Designing an antibody against ribosomal protein bS6

A leucine at the end of one helix is the landmark of this site, a nonpolar side chain in highly charged surroundings. It belongs to the small ribosomal subunit protein bS6 of Tropheryma whipplei, and the binder is an antibody Fv. All structures and binding outcomes here come from computation, and none has been measured.

Target sequence: MLGSPLREYELLVSLGSEFEPEAESRVRSLFTPVEPEGVTVKHLDVLGIRKFAYEIKGRNDGVCVVVRFLANAGSIAEIGRQMRLTEDVIRTKLLRVGRK

Starting design: VH: QVQLQESGPGLVAPSQSLSITCTVSGFSRNGFVINWVRQPPGKGLEWLGMIFADGDTEYNSALKSRLSISKDNSKSQVFLKMNSLHTDDTARYYCARISPTGDNYWGQGTTLTVSS VL: DIVLTQSPASLSASVGETVTITCRASGNIGLYLAWYQQKQGKSPQLLVYSASKLKDGVPSRFSGSGSGTQYSLKINSLQPEDFGSYYCQHIYGSTLTFGGGTKLEIK

In silico complex, binder last:
Amino acid sequence: MLGSPLREYELLVSLGSEFEPEAESRVRSLFTPVEPEGVTVKHLDVLGIRKFAYEIKGRNDGVCVVVRFLANAGSIAEIGRQMRLTEDVIRTKLLRVGRK
Amino acid sequence: QVQLQESGPGLVAPSQSLSITCTVSGFSRNGFVINWVRQPPGKGLEWLGMIFADGDTEYNSALKSRLSISKDNSKSQVFLKMNSLHTDDTARYYCARISPTGDNYWGQGTTLTVSS
Amino acid sequence: DIVLTQSPASLSASVGETVTITCRASGNIGLYLAWYQQKQGKSPQLLVYSASKLKDGVPSRFSGSGSGTQYSLKINSLQPEDFGSYYCQHIYGSTLTFGGGTKLEIK
Repeated sequence: MLGSPLREYELLVSLGSEFEPEAESRVRSLFTPVEPEGVTVKHLDVLGIRKFAYEIKGRNDGVCVVVRFLANAGSIAEIGRQMRLTEDVIRTKLLRVGRK
Repeated sequence: QVQLQESGPGLVAPSQSLSITCTVSGFSRNGFVINWVRQPPGKGLEWLGMIFADGDTEYNSALKSRLSISKDNSKSQVFLKMNSLHTDDTARYYCARISPTGDNYWGQGTTLTVSS
Repeated sequence: DIVLTQSPASLSASVGETVTITCRASGNIGLYLAWYQQKQGKSPQLLVYSASKLKDGVPSRFSGSGSGTQYSLKINSLQPEDFGSYYCQHIYGSTLTFGGGTKLEIK
């Protein structure tokens, strides 16, 4: 929290396909509450329904959304916890931009 | 079409234990996240705890020593257990889905009276 | 644990008036604050989440604002159906907490 710098991340979120009409708004709402901590969504793309390489939680596809954003370590942890509070999210993958 | 329904014993003597069941329908195949909330007569809402889809739990710190939340996914049921009941535990007990994305569903609640 | 303090505890108002209810958090909870309405004998109903987002179907006369530790729910042009109890609620960190409530009564 204190002394945690803002860094750029990329989050891939897969939602249940039933949420496709609301995919952008549902994903943005995961970031909105931490905006006062400096979290800033730079880019959000709804890629649409994609097939998974293997079955995940009883599903073979999901609505894939990619988010590029700035955040500190505490906000990353909180966004992760908030995603556990809903069944919207099938899976996530988080990458820190600029790491090799 | 998310539905939640609580069922419990209604009346329990002090010092005994409570078990209330929440029956859940209309949730996704991934499991469900359920919160327990109570409301004493004429008073406000008090969060008791929650159970995540993976079975992990969090509790109100003031009540944690007396609470246990568990679930049976095959029956779509969540259980609230509370030990060492006092008359102050008399309340309406709700199960609810409270989502950060705006989904919000509550059962009708079930009344527990703790009285000798 | 974060404590939410609502004020006022009760409020009398007439139809057509504008009222504001406040909620103070004992620590920074960002925008992780929701407002609920509860009519007597009914389960709570979500009005606002993420401090200012109106739940679908909630009339636009309701609005939420604030961040950090100070939040408000404003009801413009009160209608008869708006009388009841109002609760703030946070879902920040590992816990969820309700405020003490505000009873909104007809004058």

Heavy-chain residues carry the prefix H:, light-chain residues L:, and target residues none. Numbering runs sequentially along each chain, without an antibody scheme.

The landmark is Leu85, enclosed at the start by H:Val33, H:Met50, H:Phe52, H:Pro100 and L:Ile91. The heavy chain forms salt bridges with Arg26, Arg84, Glu87 and Asp88, while the light chain covers helical surface around Pro33 and Glu78. Each mutant is built on the incumbent, the best design so far, and compared with it.

L:Ser94Gln ranks worse than the starting design and is dropped. The serine, in CDR-L3, only grazes Arg81. Glutamine is longer and might be harder to accommodate, but the mutant cannot be placed reliably on the target, so the contacts leave the cause open.

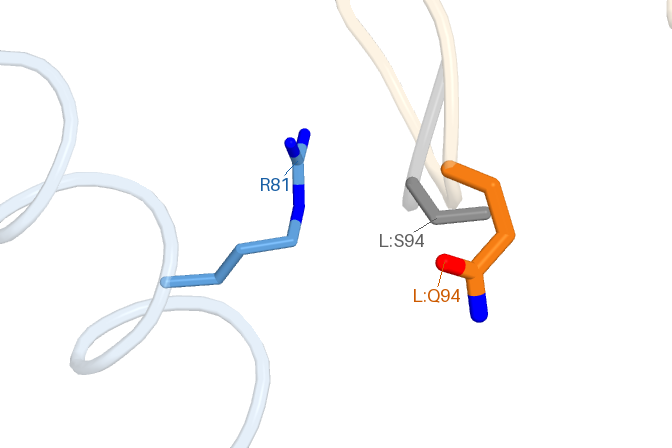
L:Ser94Gln near Arg81, with the old side chain gray, the new one orange and target residues blue. Here and below, any dashes link polar atoms that lie close in one sampled model; some don't hold up in repeat predictions, and the text doesn't count them.

H:Asn30Lys is level with the incumbent by the score and is not kept. Asparagine in CDR-H1 rests against Lys57, whereas lysine just brushes Lys57 and Gly58. A positive charge has little to gain beside another lysine, and the flexible side chain may simply escape into solvent.

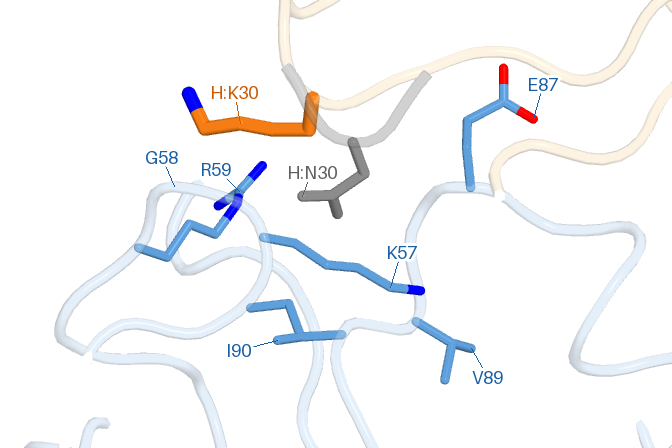
H:Asn30Lys with Lys57, Gly58, Arg59 and Glu87 among the target residues drawn.

The double mutant H:Ser99Gly/L:Lys53Ser ranks better and becomes the incumbent. In CDR-H3, serine lightly touches Leu85 and Thr86, and glycine keeps only the faint contact with Leu85. In CDR-L2, lysine lies against Thr32, but serine has no lasting partner. These smaller side chains add no contacts to explain the gain. Glycine might let its loop settle more comfortably, though neither mutation can be credited alone.

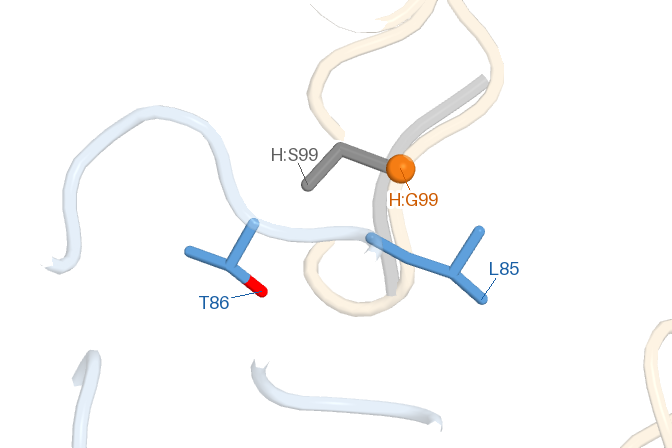
H:Ser99Gly beside Leu85 and Thr86.

H:Phe52Leu/L:Thr95Ser is inferior by the score and is set aside. The phenylalanine of CDR-H2 lies across Arg84 and Leu85, while the CDR-L3 threonine makes no regular contact. The mutant's binding geometry is uncertain. An aromatic face suits both arginine and leucine, so losing the ring is a plausible cause, but the threonine could matter to its own loop.

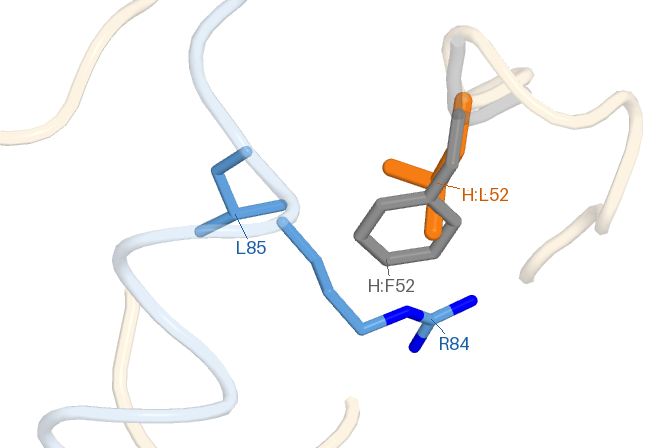
H:Phe52Leu beside Arg84 and Leu85.

With H:Phe52Leu/L:Ile91Leu, the design ranks far worse and has no dependable modelled arrangement. Besides removing the same ring, it alters a CDR-L3 isoleucine that touches Leu85 and hydrogen-bonds through its backbone to Arg81 and Gln82. Leucine has the same volume but branches differently, so the enclosure of Leu85 may be disturbed from both chains. The share due to each mutation is unknown, and neither is kept.

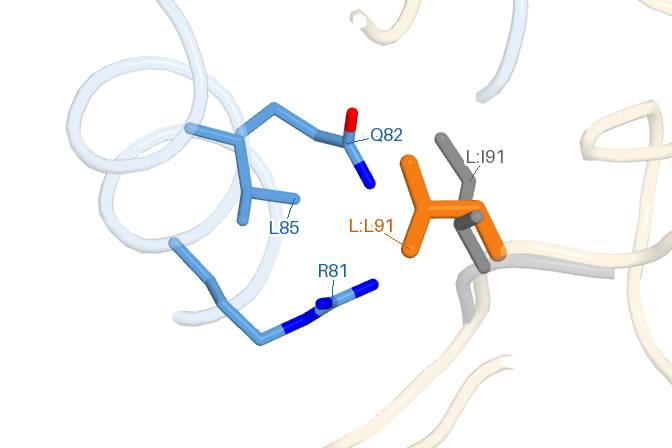
L:Ile91Leu with Arg81, Gln82 and Leu85.

H:Ile34Val leaves the ranking essentially unchanged, and the incumbent stays. Neither side chain at this CDR-H1 position has sustained contact with the target. Both are nonpolar and beta-branched, so valine probably fills the same structural role.

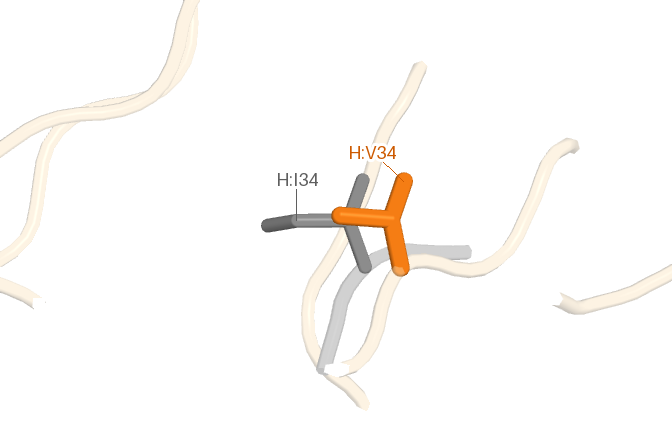
H:Ile34Val, with no target residue close enough to be drawn.

L:Gly30Leu is far superior by the score and is carried forward. Glycine in CDR-L1 scarcely reaches Pro33, but leucine extends to Met1, Val34 and Glu37. The likely benefit is burial of nonpolar surface that glycine leaves uncovered. The heavy chain gains too: H:Val33 meets Thr86, H:Arg97 hydrogen-bonds to Thr86, and H:Pro100 reaches the target's own Leu30. This suggests that filling one gap helps seat the whole Fv.

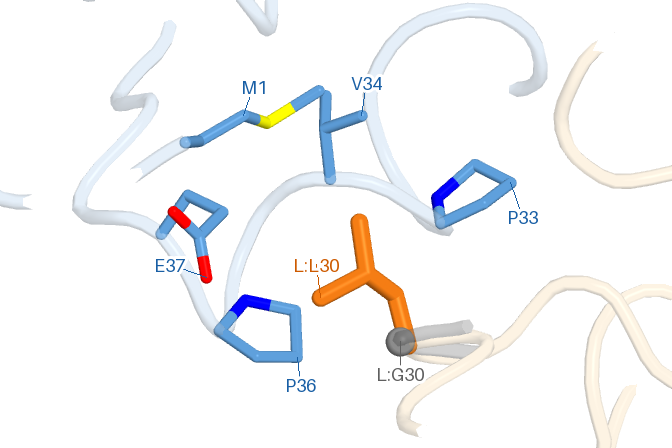
L:Gly30Leu with Met1, Pro33, Val34, Pro36 and Glu37.

Against this new incumbent, L:Tyr92Asp ranks far worse and is discarded. The CDR-L3 tyrosine leans on Glu78, and the mutant yields no trustworthy complex. Aspartate gives up the broad ring and puts a negative charge near a glutamate, either of which could be costly.

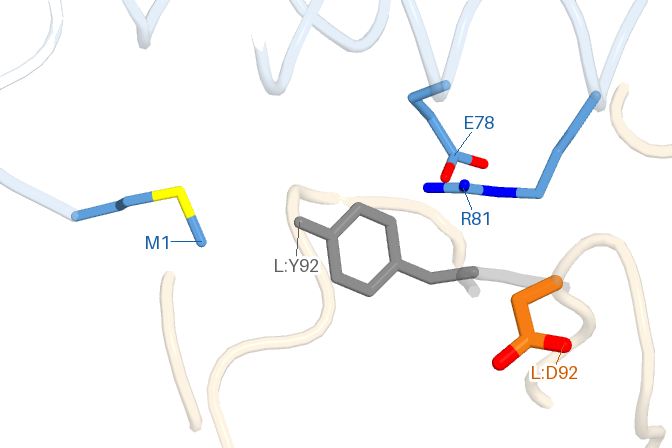
L:Tyr92Asp with Met1, Glu78 and Arg81.

H:Asn30Thr/H:Pro100Lys is far inferior by the score, so neither mutation is retained. In the current incumbent, the asparagine hydrogen-bonds to Arg59 and the backbone of Glu87, and the proline nestles among Leu30, Gln82, Leu85 and Thr86. Where the mutant sits is unclear. Lysine would bring charge into a partly nonpolar hollow and loosen CDR-H3, while the shorter threonine might miss the hydrogen bonds. The two effects cannot be separated.

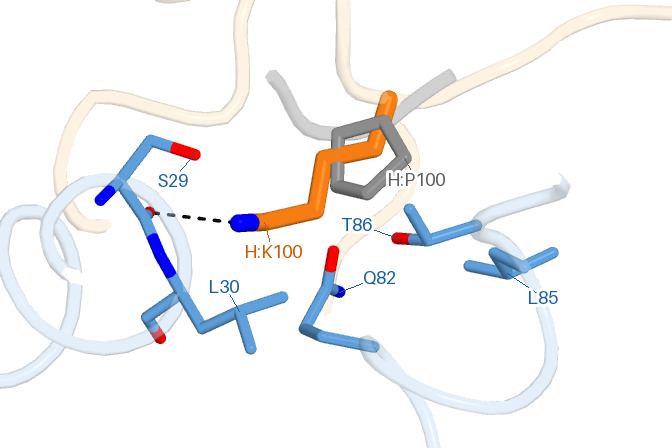
H:Pro100Lys with Ser29, Leu30, Gln82, Leu85 and Thr86.

The pair H:Ile98Val/L:Tyr32Arg ranks far worse and is not adopted. The CDR-H3 isoleucine has only a glancing contact with Leu85, whereas the CDR-L1 tyrosine spans Pro33, Val34, Glu78 and Gln82. No reliable placement emerges for the mutant. Arginine could in principle pair with Glu78, but it is a poor substitute for a ring lying on proline and valine. That makes it the likelier culprit, although it is not tested alone.

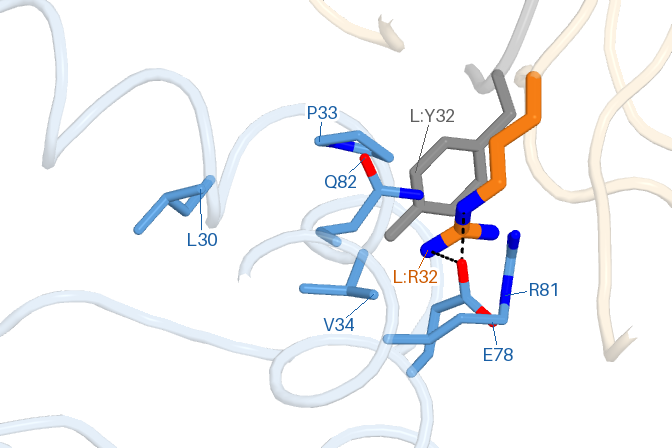
L:Tyr32Arg with Leu30, Pro33, Val34, Glu78, Arg81 and Gln82.

L:Leu31Ile is far inferior by the score, and leucine stays. This CDR-L1 leucine covers Thr32, Pro33 and Pro36 and shares a backbone-to-backbone hydrogen bond with Pro33. Isoleucine retains only its packing against Pro33. Elsewhere, H:Pro100 and H:Thr101 lose Leu30, and L:Ile91 loses its backbone hydrogen bond to Gln82. Branching next to the backbone apparently spoils a close fit, with consequences across the interface.

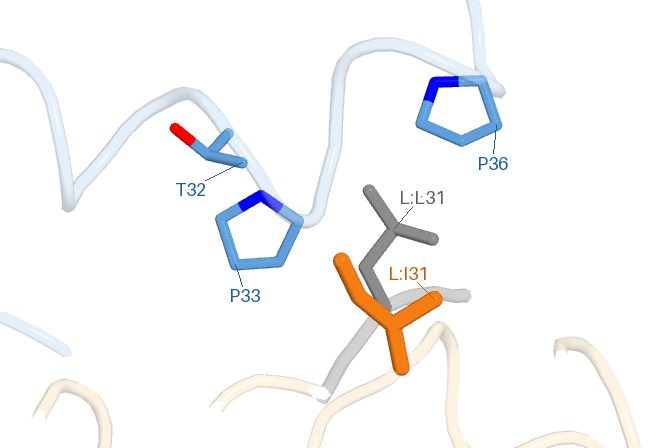
L:Leu31Ile with Thr32, Pro33 and Pro36.

H:Asp103Trp ranks far worse and is left behind. The CDR-H3 aspartate forms a salt bridge with Arg26, although it also sits near the like charge of Asp88. Tryptophan removes that repulsion and lies against Phe19 and Arg26, but forfeits the salt bridge. H:Arg97 also loses its hydrogen bond to Thr86, and H:Pro100 and H:Thr101 leave Leu30. The bulky ring may gain its contacts by displacing the rest of the loop.

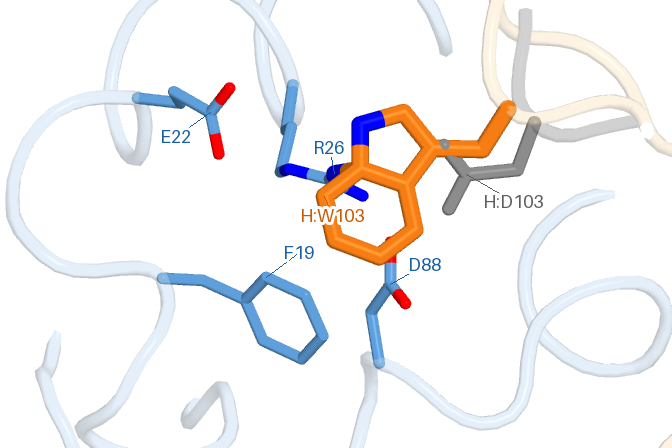
H:Asp103Trp with Phe19, Glu22, Arg26 and Asp88.

By the score, L:Leu31Asn is far inferior, and it goes no further. Asparagine branches at the same atom as leucine, but offers a polar amide to the nonpolar rings of Pro33 and Pro36, and the resulting complex is poorly defined. Together with isoleucine, it suggests that this position needs both leucine's shape and its hydrophobicity.

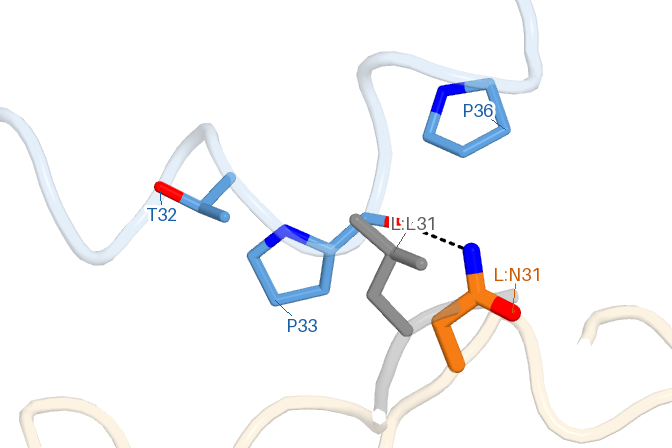
L:Leu31Asn with Thr32, Pro33 and Pro36.

L:Tyr92Leu ranks far worse, so tyrosine remains. Leucine still touches Glu78, and the contacts alone do not explain the drop. Since an uncharged replacement also fares badly, repulsion is unlikely to be the whole story for aspartate. Both variants lack tyrosine's flat ring and hydroxyl, which may be what the position needs.

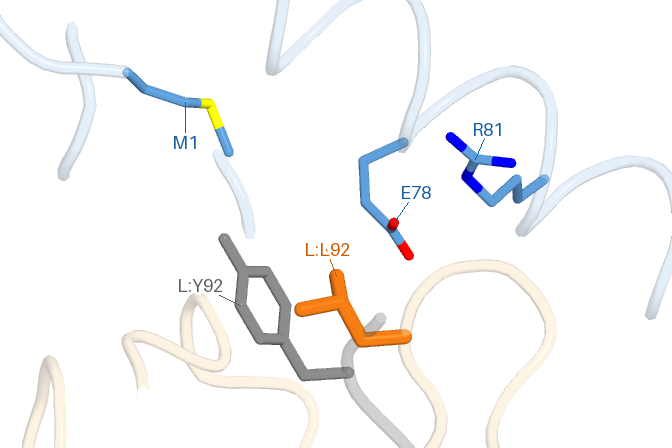
L:Tyr92Leu with Met1, Glu78 and Arg81.

L:Gly93Asn is superior by the score and takes over as incumbent. Glycine in CDR-L3 hydrogen-bonds to Glu78 and Arg81 through its backbone. Asparagine keeps the backbone bond to Glu78 and engages Arg81 with its side chain, while H:Val33 regains a backbone hydrogen bond to Glu87. A neutral amide probably suits this spot because it can bond to arginine without repelling the nearby glutamate.

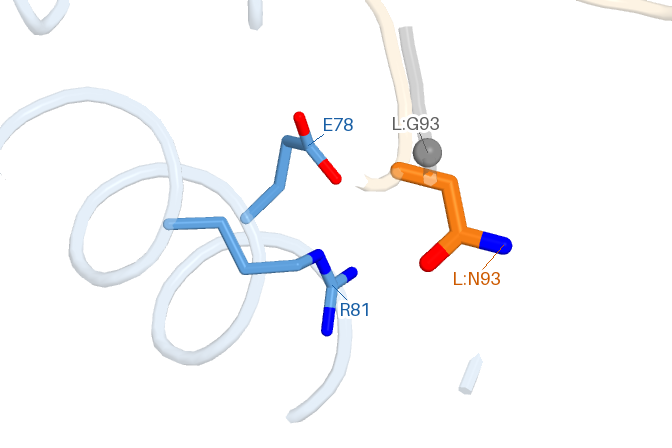
L:Gly93Asn with Glu78 and Arg81.

This incumbent is the best design overall. It carries H:Ser99Gly/L:Gly30Leu/L:Lys53Ser/L:Gly93Asn, ranks far better than the start, and has a confidently predicted interface.

Final design: VH: QVQLQESGPGLVAPSQSLSITCTVSGFSRNGFVINWVRQPPGKGLEWLGMIFADGDTEYNSALKSRLSISKDNSKSQVFLKMNSLHTDDTARYYCARIGPTGDNYWGQGTTLTVSS VL: DIVLTQSPASLSASVGETVTITCRASGNILLYLAWYQQKQGKSPQLLVYSASSLKDGVPSRFSGSGSGTQYSLKINSLQPEDFGSYYCQHIYNSTLTFGGGTKLEIK

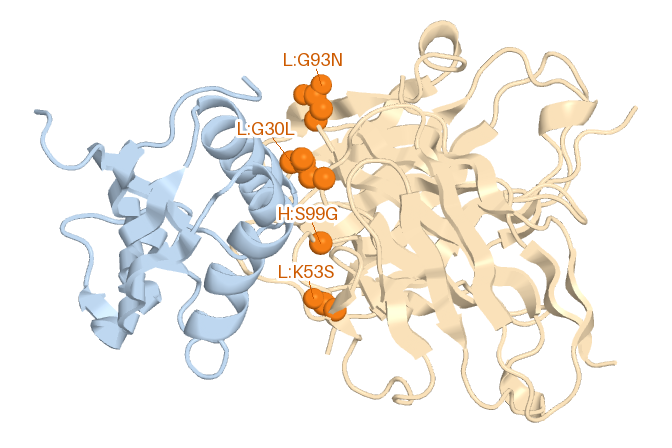
The whole final complex, with the target pale blue, the binder pale orange and side chains that differ from the start as orange spheres.

The predictions favor a binder that fits nonpolar side chains closely to the helical surface. Leucine at L:30 covers Val34 and gives the largest gain, while L:31 prefers leucine over Pro33 and Pro36. Tyrosine suits L:92 beside Glu78. L:Tyr32, H:Phe52, L:Ile91 and H:Pro100 also look worth preserving, though they are changed only in double mutants. The latter two join H:Val33 and H:Met50 around Leu85.

Around this core, the predictions favor matched polar partners: asparagine at L:93 for Arg81, aspartates at H:54 and H:56 for Arg84, and arginine at H:97 for Glu87. Aspartate is preferred to tryptophan at H:103, although its salt bridge to Arg26 is absent from the final model. They argue against removing the interface's aromatic rings, putting charged or polar groups on its nonpolar patches, adding bulk at H:103, and assuming that leucine and isoleucine are interchangeable.